The target is a RICIN domain-containing protein from Halobacteria.

Target sequence, possibly a single domain of the protein: MSEGTYRLTNANSGKFLEVANADTSDGANVRQYADTGHPCQEWDVSANGDGTYTFTNANSGKFLEVAGAGTSDGDNVRQYADTGSPCQDWIVLDNGDGTVSLENANSGKVAEVYEASTADGANVVQWSSNGGAWQRWNLQQI

Starting minibinder sequence: QENLTRNQIRSILLHALQYVKEFTGEEVLSKEEQQRVVDVLAGNPELAQELKALKDQLKELFENIDDPEANEQFKVVMQEFIDFVQEALALQ

The predicted pose of the binder on its target:
Amino acid sequence: MSEGTYRLTNANSGKFLEVANADTSDGANVRQYADTGHPCQEWDVSANGDGTYTFTNANSGKFLEVAGAGTSDGDNVRQYADTGSPCQDWIVLDNGDGTVSLENANSGKVAEVYEASTADGANVVQWSSNGGAWQRWNLQQI
Amino acid sequence: QENLTRNQIRSILLHALQYVKEFTGEEVLSKEEQQRVVDVLAGNPELAQELKALKDQLKELFENIDDPEANEQFKVVMQEFIDFVQEALALQ
Repeated sequence: MSEGTYRLTNANSGKFLEVANADTSDGANVRQYADTGHPCQEWDVSANGDGTYTFTNANSGKFLEVAGAGTSDGDNVRQYADTGSPCQDWIVLDNGDGTVSLENANSGKVAEVYEASTADGANVVQWSSNGGAWQRWNLQQI
Repeated sequence: QENLTRNQIRSILLHALQYVKEFTGEEVLSKEEQQRVVDVLAGNPELAQELKALKDQLKELFENIDDPEANEQFKVVMQEFIDFVQEALALQ
């Protein structure tokens, strides 16, 4: 995967991965939402050099993470300052159909839109990989 | 009120199955049976809403699974869910 700034859309809903309400604070929630054009829907992707990547929100500079380094299905995905924890490191899995899945390096679980919702504001959590479109993302480098 | 999409039904079913698997260590449905349940529920919105209600109960109880009362209630709701999916399979 090339380093750079990306917008990510969920393959099920077509909606963008964003930090809610353009919030810049630690712990601000990550969700899906319709295209607003706002930098809170843009993610700077950097390679760690070991096959993992970090995703930092272009608005806040904060890292996409699984809250509290959780390893359970349903644990929340949020932004947080750089902690050095592997819960902020992601493996970008090529699904072979033009989409990717985002596997958390700490838990081995993938980012999904909760219950395959198509609604604006629907939450993003980690869950065991199941192949569903709500666990797949389109990348658009900008 | 809104009808759940097929993908919503599938995701909700998989979530409920995962809570049960984490509690029991056992797979309740094969992948083929999961698809059959999804097909039945996609055609029956009231049943799809019942699935969602059962999953919401399993989730809340599982989040408190160390509380003995929640643990016992989880077993009750889990059996209701198992019965529900078996009945959906029988509608095929």

No binding measurements enter this account; every structure and outcome is a computed prediction.

## Design 1: E22K and K55M

The starting binder, the first incumbent, receives two substitutions: E to K at position 22 and K to M at position 55. The predicted outcome for binding is a steep decline.

E22, on binder helix 1, lies near the like charge of target D73. K55, on helix 3, hydrogen-bonds to target Y114 and forms a salt bridge with E115. Methionine cannot supply that charge, a plausible cost, but the variant has no reliable pose and the substitutions cannot be judged separately.

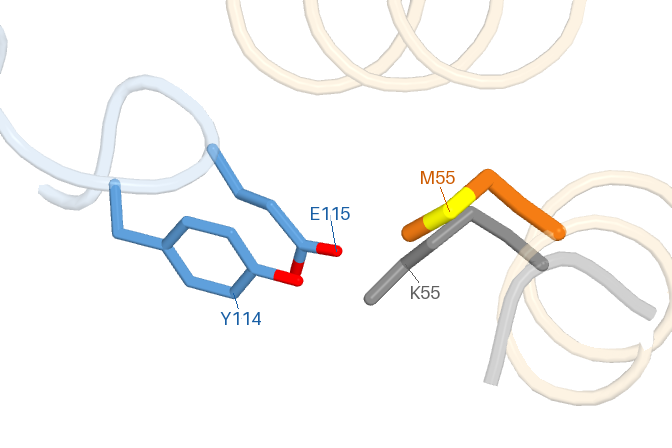
K to M at position 55 beside target Y114 and E115, with the old side chain gray, the new one orange and target residues blue. Only one of the repeated predictions is pictured each time, with dashes for its possible hydrogen bonds; the text counts only contacts that most of the models share.

## Design 2: E22P and K52S

With E to P at position 22 and K to S at position 52, modelled target engagement falls far below the incumbent's.

No dependable placement emerges. Serine gives up the charge that pairs K52, on helix 3, with target E115, while proline may distort helix 1. Either could outweigh any relief from removing an acid near target D73.

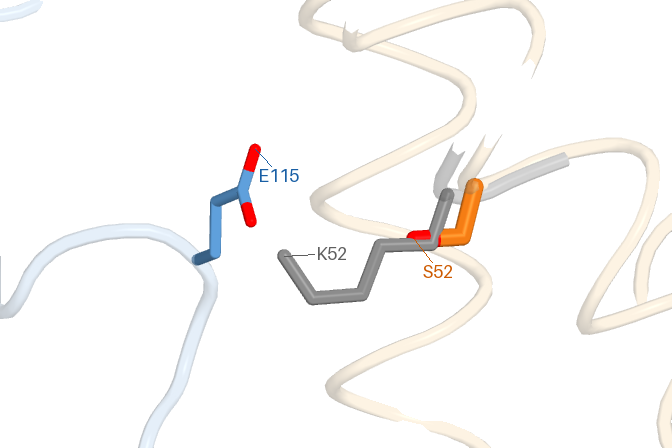
K to S at position 52, shown with target E115.

## Design 3: Y19F

For Y to F at position 19, predicted binding deteriorates relative to the incumbent.

Both rings rest against W127, on a target strand. The hydroxyl is the only chemical difference, and the contacts do not reveal why it matters.

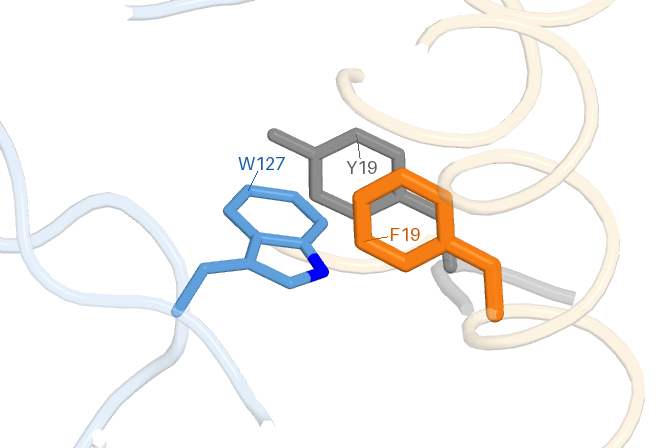
Y to F at position 19, shown with target W127.

## Design 4: Q8D and H15M

Helix 1 takes Q to D at position 8 and H to M at position 15. The expected result is a large loss of binding.

In the incumbent, Q8 lies against target A116, while H15 hydrogen-bonds to target E112 and nestles against Y114 and W127. Methionine lacks histidine's polar ring, and aspartate adds negative charge near an acidic loop. Both are plausible liabilities, though the variant's pose is too uncertain to confirm either.

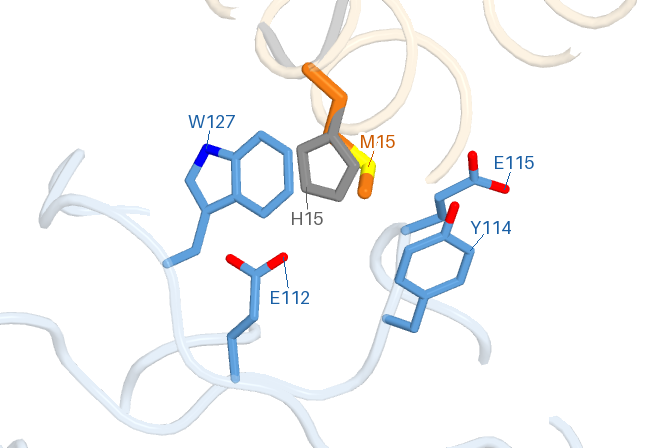
H to M at position 15, overlaid on the earlier design's pose, with target E112, Y114, E115 and W127.

## Design 5: I12W and Y19F

Combining I to W at position 12 with Y to F at position 19 reduces computed engagement relative to the incumbent.

The binder's I12 and Y19 originally touch target E115 and W127, respectively; the variant finds no trustworthy pose. Tryptophan may be too bulky, but F19 is already unfavorable alone, so the share due to W12 is unclear.

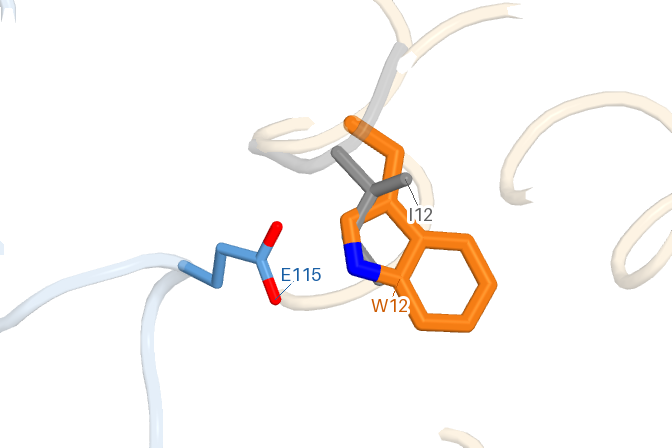
I to W at position 12, shown with target E115.

## Design 6: S11P

Under S to P at position 11, predicted binding deteriorates sharply.

S11 sits against target E115 and W134, whereas the proline variant cannot be placed with confidence. Lacking a backbone NH, proline probably disrupts helix 1 in the middle of its binding face.

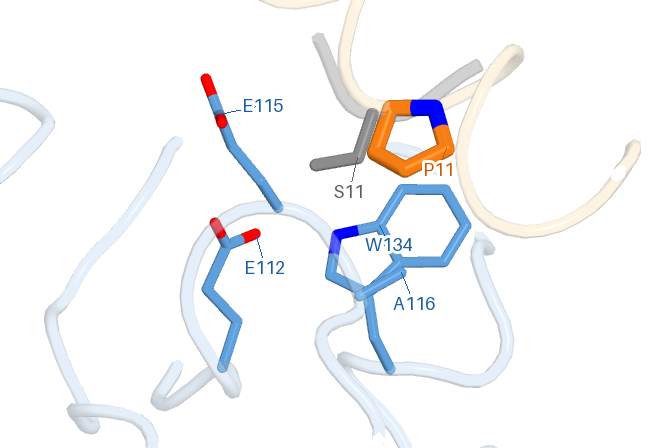
S to P at position 11, shown with target E112, E115, A116 and W134.

## Design 7: Q8F and K55R

The binder receives Q to F at position 8 and K to R at position 55. The predicted outcome is a decline in binding.

F8 leans on target E115 where glutamine touched A116. R55 preserves the salt bridge to E115 but loses the hydrogen bond to target Y114. Either the lost bond or an awkward fit of the ring could be responsible.

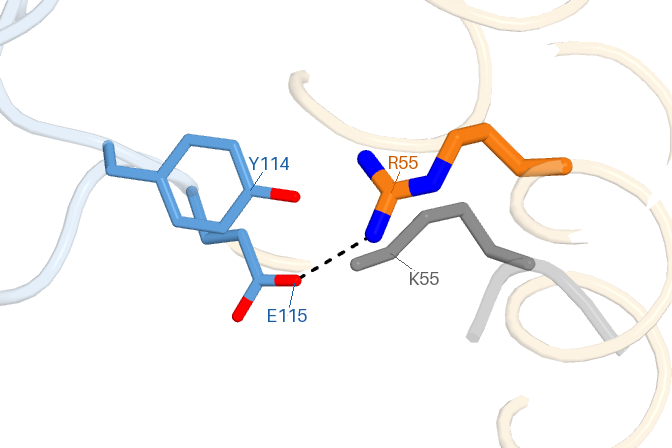
K to R at position 55, shown with target Y114 and E115.

## Design 8: Q18D

With Q to D at position 18, modelled engagement improves on the incumbent's.

Q18, on helix 1, hydrogen-bonds to target D73 and touches both it and W127. D18 instead accepts a hydrogen bond from W127. It also brings a like charge near D73, although the binder's E22 no longer lies close to that residue. The new bond and the shift of E22 may together outweigh the repulsion. This design becomes the incumbent.

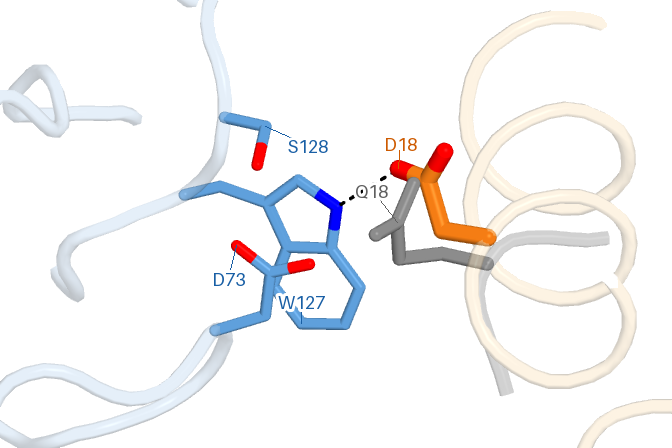
Q to D at position 18, shown with target D73, W127 and S128.

## Design 9: Q8S and K52R

For Q to S at position 8 together with K to R at position 52, predicted binding improves relative to the incumbent.

Where glutamine simply rested on target A116, S8 hydrogen-bonds to the backbone of E115 and A116. R52 maintains the salt bridge with E115, while a hydrogen bond from binder S11 to target W134 disappears. A small hydroxyl fitting against the loop is an attractive explanation, but arginine may also contribute. Both substitutions join D18 in the new incumbent.

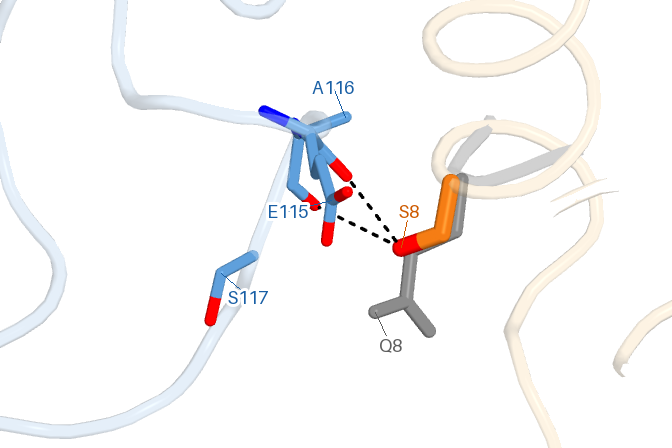
Q to S at position 8, shown with target E115, A116 and S117.

## Design 10: N7S

The substitution is N to S at position 7, on helix 1. The expected outcome for binding is a decline.

Like asparagine, serine hydrogen-bonds to target N12 and touches W134, so the contacts leave the loss unexplained.

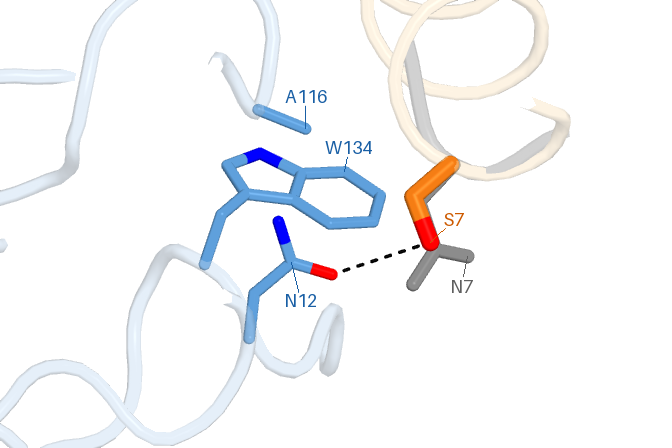
N to S at position 7, shown with target N12, A116 and W134.

## Design 11: R52W and K55T

With R to W at position 52 and K to T at position 55, computed engagement is greatly reduced.

W52 lies against target E115 and hydrogen-bonds to it, but carries no charge. T55 keeps no lasting hold on the target, forfeiting lysine's links to Y114 and E115. The binder's D56 is no longer near E115, yet that relief apparently cannot offset the lost salt bridges.

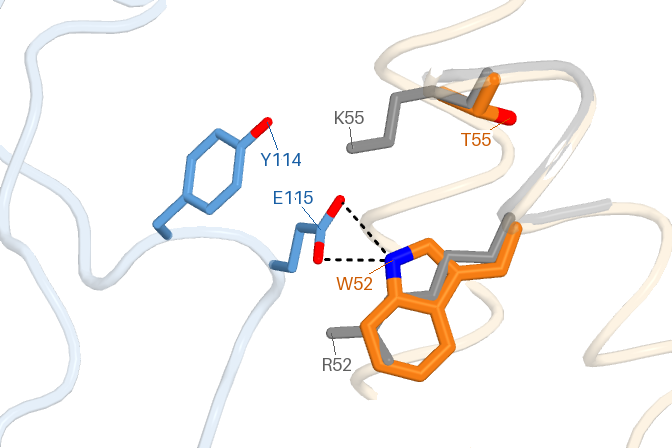
R to W at position 52 and K to T at position 55, shown with target Y114 and E115.

## Design 12: I12Y and K59M

For I to Y at position 12 and K to M at position 59, predicted binding falls far behind the incumbent's.

Tyrosine meets target E115, as isoleucine does. On helix 3, K59 only grazes target Y114, and M59 merely brushes G74, Y114 and W127. These similar contacts do not account for so large a drop, and neither substitution is isolated.

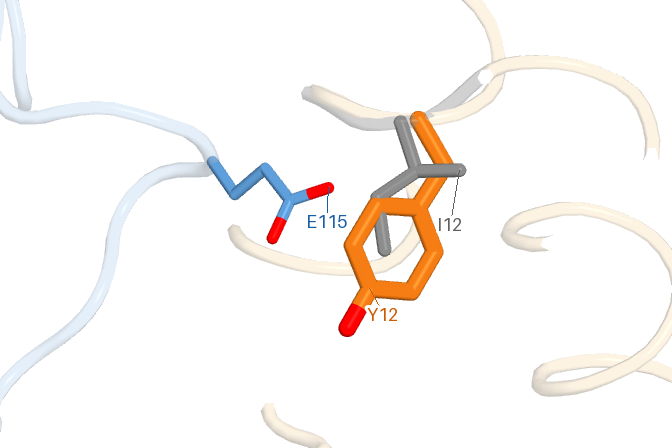
I to Y at position 12, shown with target E115.

## Design 13: N7Q and K59R

The binder takes N to Q at position 7 and K to R at position 59. The predicted result is weaker binding.

The longer Q7 still touches target W134 but loses the hydrogen bond to N12. R59, like lysine, only skims target Y114. Position 7 is the likelier cause, though the pairing leaves this open.

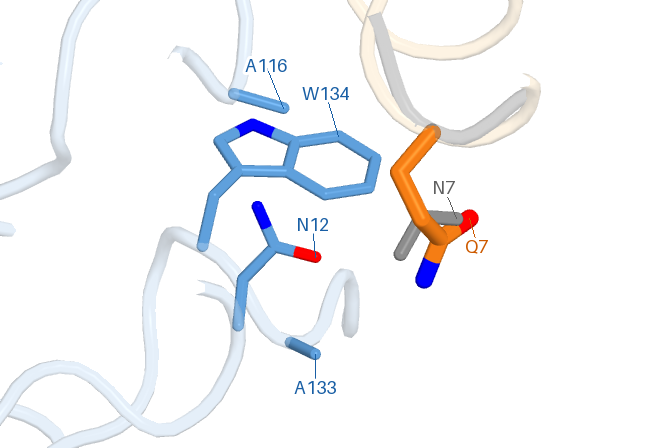
N to Q at position 7, shown with target N12, A116, A133 and W134.

## Design 14: N7A

With A replacing N at position 7, modelled engagement is lower than the incumbent's.

Alanine retains contact with target W134 but cannot hydrogen-bond to N12. Because serine keeps that bond and also loses ground, asparagine's particular size and geometry probably matter too.

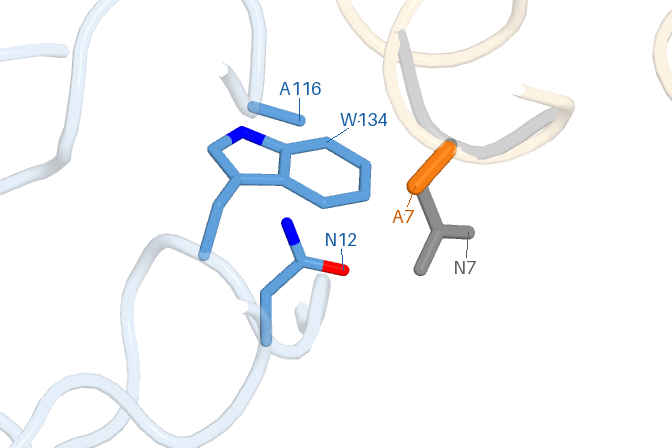
N to A at position 7, shown with target N12, A116 and W134.

## Design 15: L14E

For L to E at position 14, predicted binding deteriorates.

L14, on helix 1, lies against target N130 and W134. Glutamate stays against N130 and adds a hydrogen bond to it, but leaves W134. Nonpolar contact with the indole ring seems worth more than the new polar link.

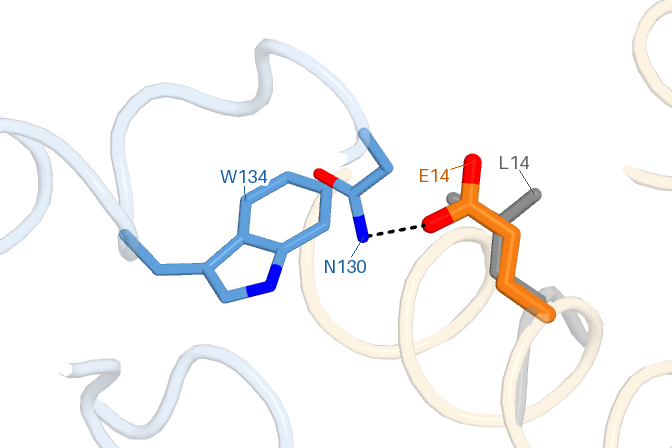
L to E at position 14, shown with target N130 and W134.

## Design 16: N7D

The binder receives N to D at position 7. The expected outcome is a severe decline in binding.

Aspartate remains against target W134, but the hydrogen bond to N12 is gone. It closely matches asparagine in shape, yet fares worse than alanine, which suggests an added penalty for negative charge here.

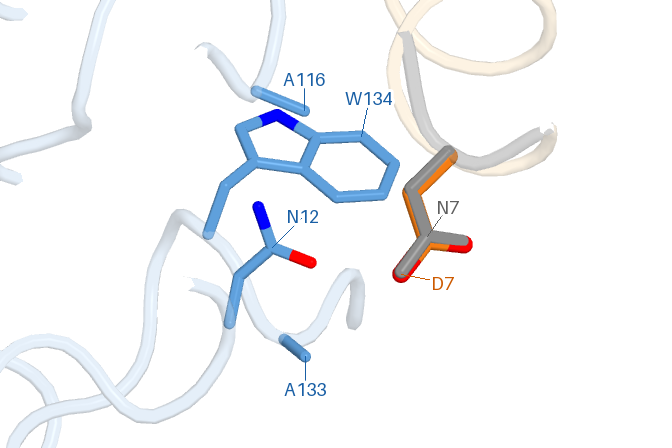
N to D at position 7, shown with target N12, A116, A133 and W134.

## Design 17: S8K

With S to K at position 8, computed engagement drops far below the incumbent's.

Serine's backbone hydrogen bonds give way to glancing contact with target E115, A116 and S117, and the binder's R52 loses its salt bridge to E115. A long side chain seems to disturb this close fit, even when its charge complements the loop.

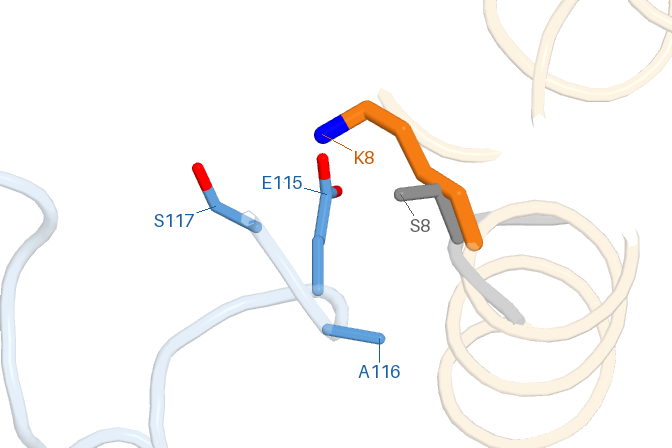
S to K at position 8, shown with target E115, A116 and S117.

## What the target asks of a binder

The best overall is design 9, which carries Q to S at position 8, Q to D at position 18 and K to R at position 52. It is predicted to bind far better than the start, with a confidently modelled interface.

Final sequence: QENLTRNSIRSILLHALDYVKEFTGEEVLSKEEQQRVVDVLAGNPELAQELRALKDQLKELFENIDDPEANEQFKVVMQEFIDFVQEALALQ

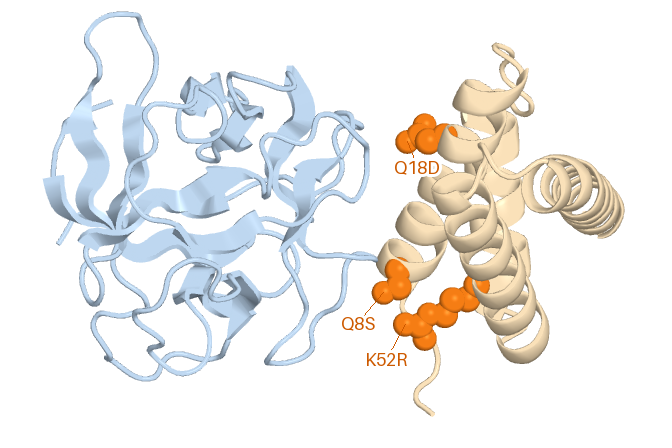
The final complex, with the target pale blue, the binder pale orange and side chains that differ from the start as orange spheres.

On binder helix 1, the predictions favor a neutral amide, N7, reaching target N12, and a small hydroxyl, S8, against the backbone of the E115–A116 loop. Target W134 is covered by N7, R10, S11 and the nonpolar L14. Target W127 is met by the short acceptor D18 and the rings of Y19 and H15, the last also bonding to E112.

On helix 3, the predictions favor positive charges facing target E115: R52, and K55, which also reaches Y114. The evidence for these, and for keeping I12 and H15, comes from paired substitutions and is less direct.

The predictions disfavor proline in the binding helix, acids at positions 7 and 14, lysine at position 8 and removal of the hydroxyl at position 19. More tentatively, they argue against large aromatics at positions 8 and 12 and neutral residues at 52 and 55.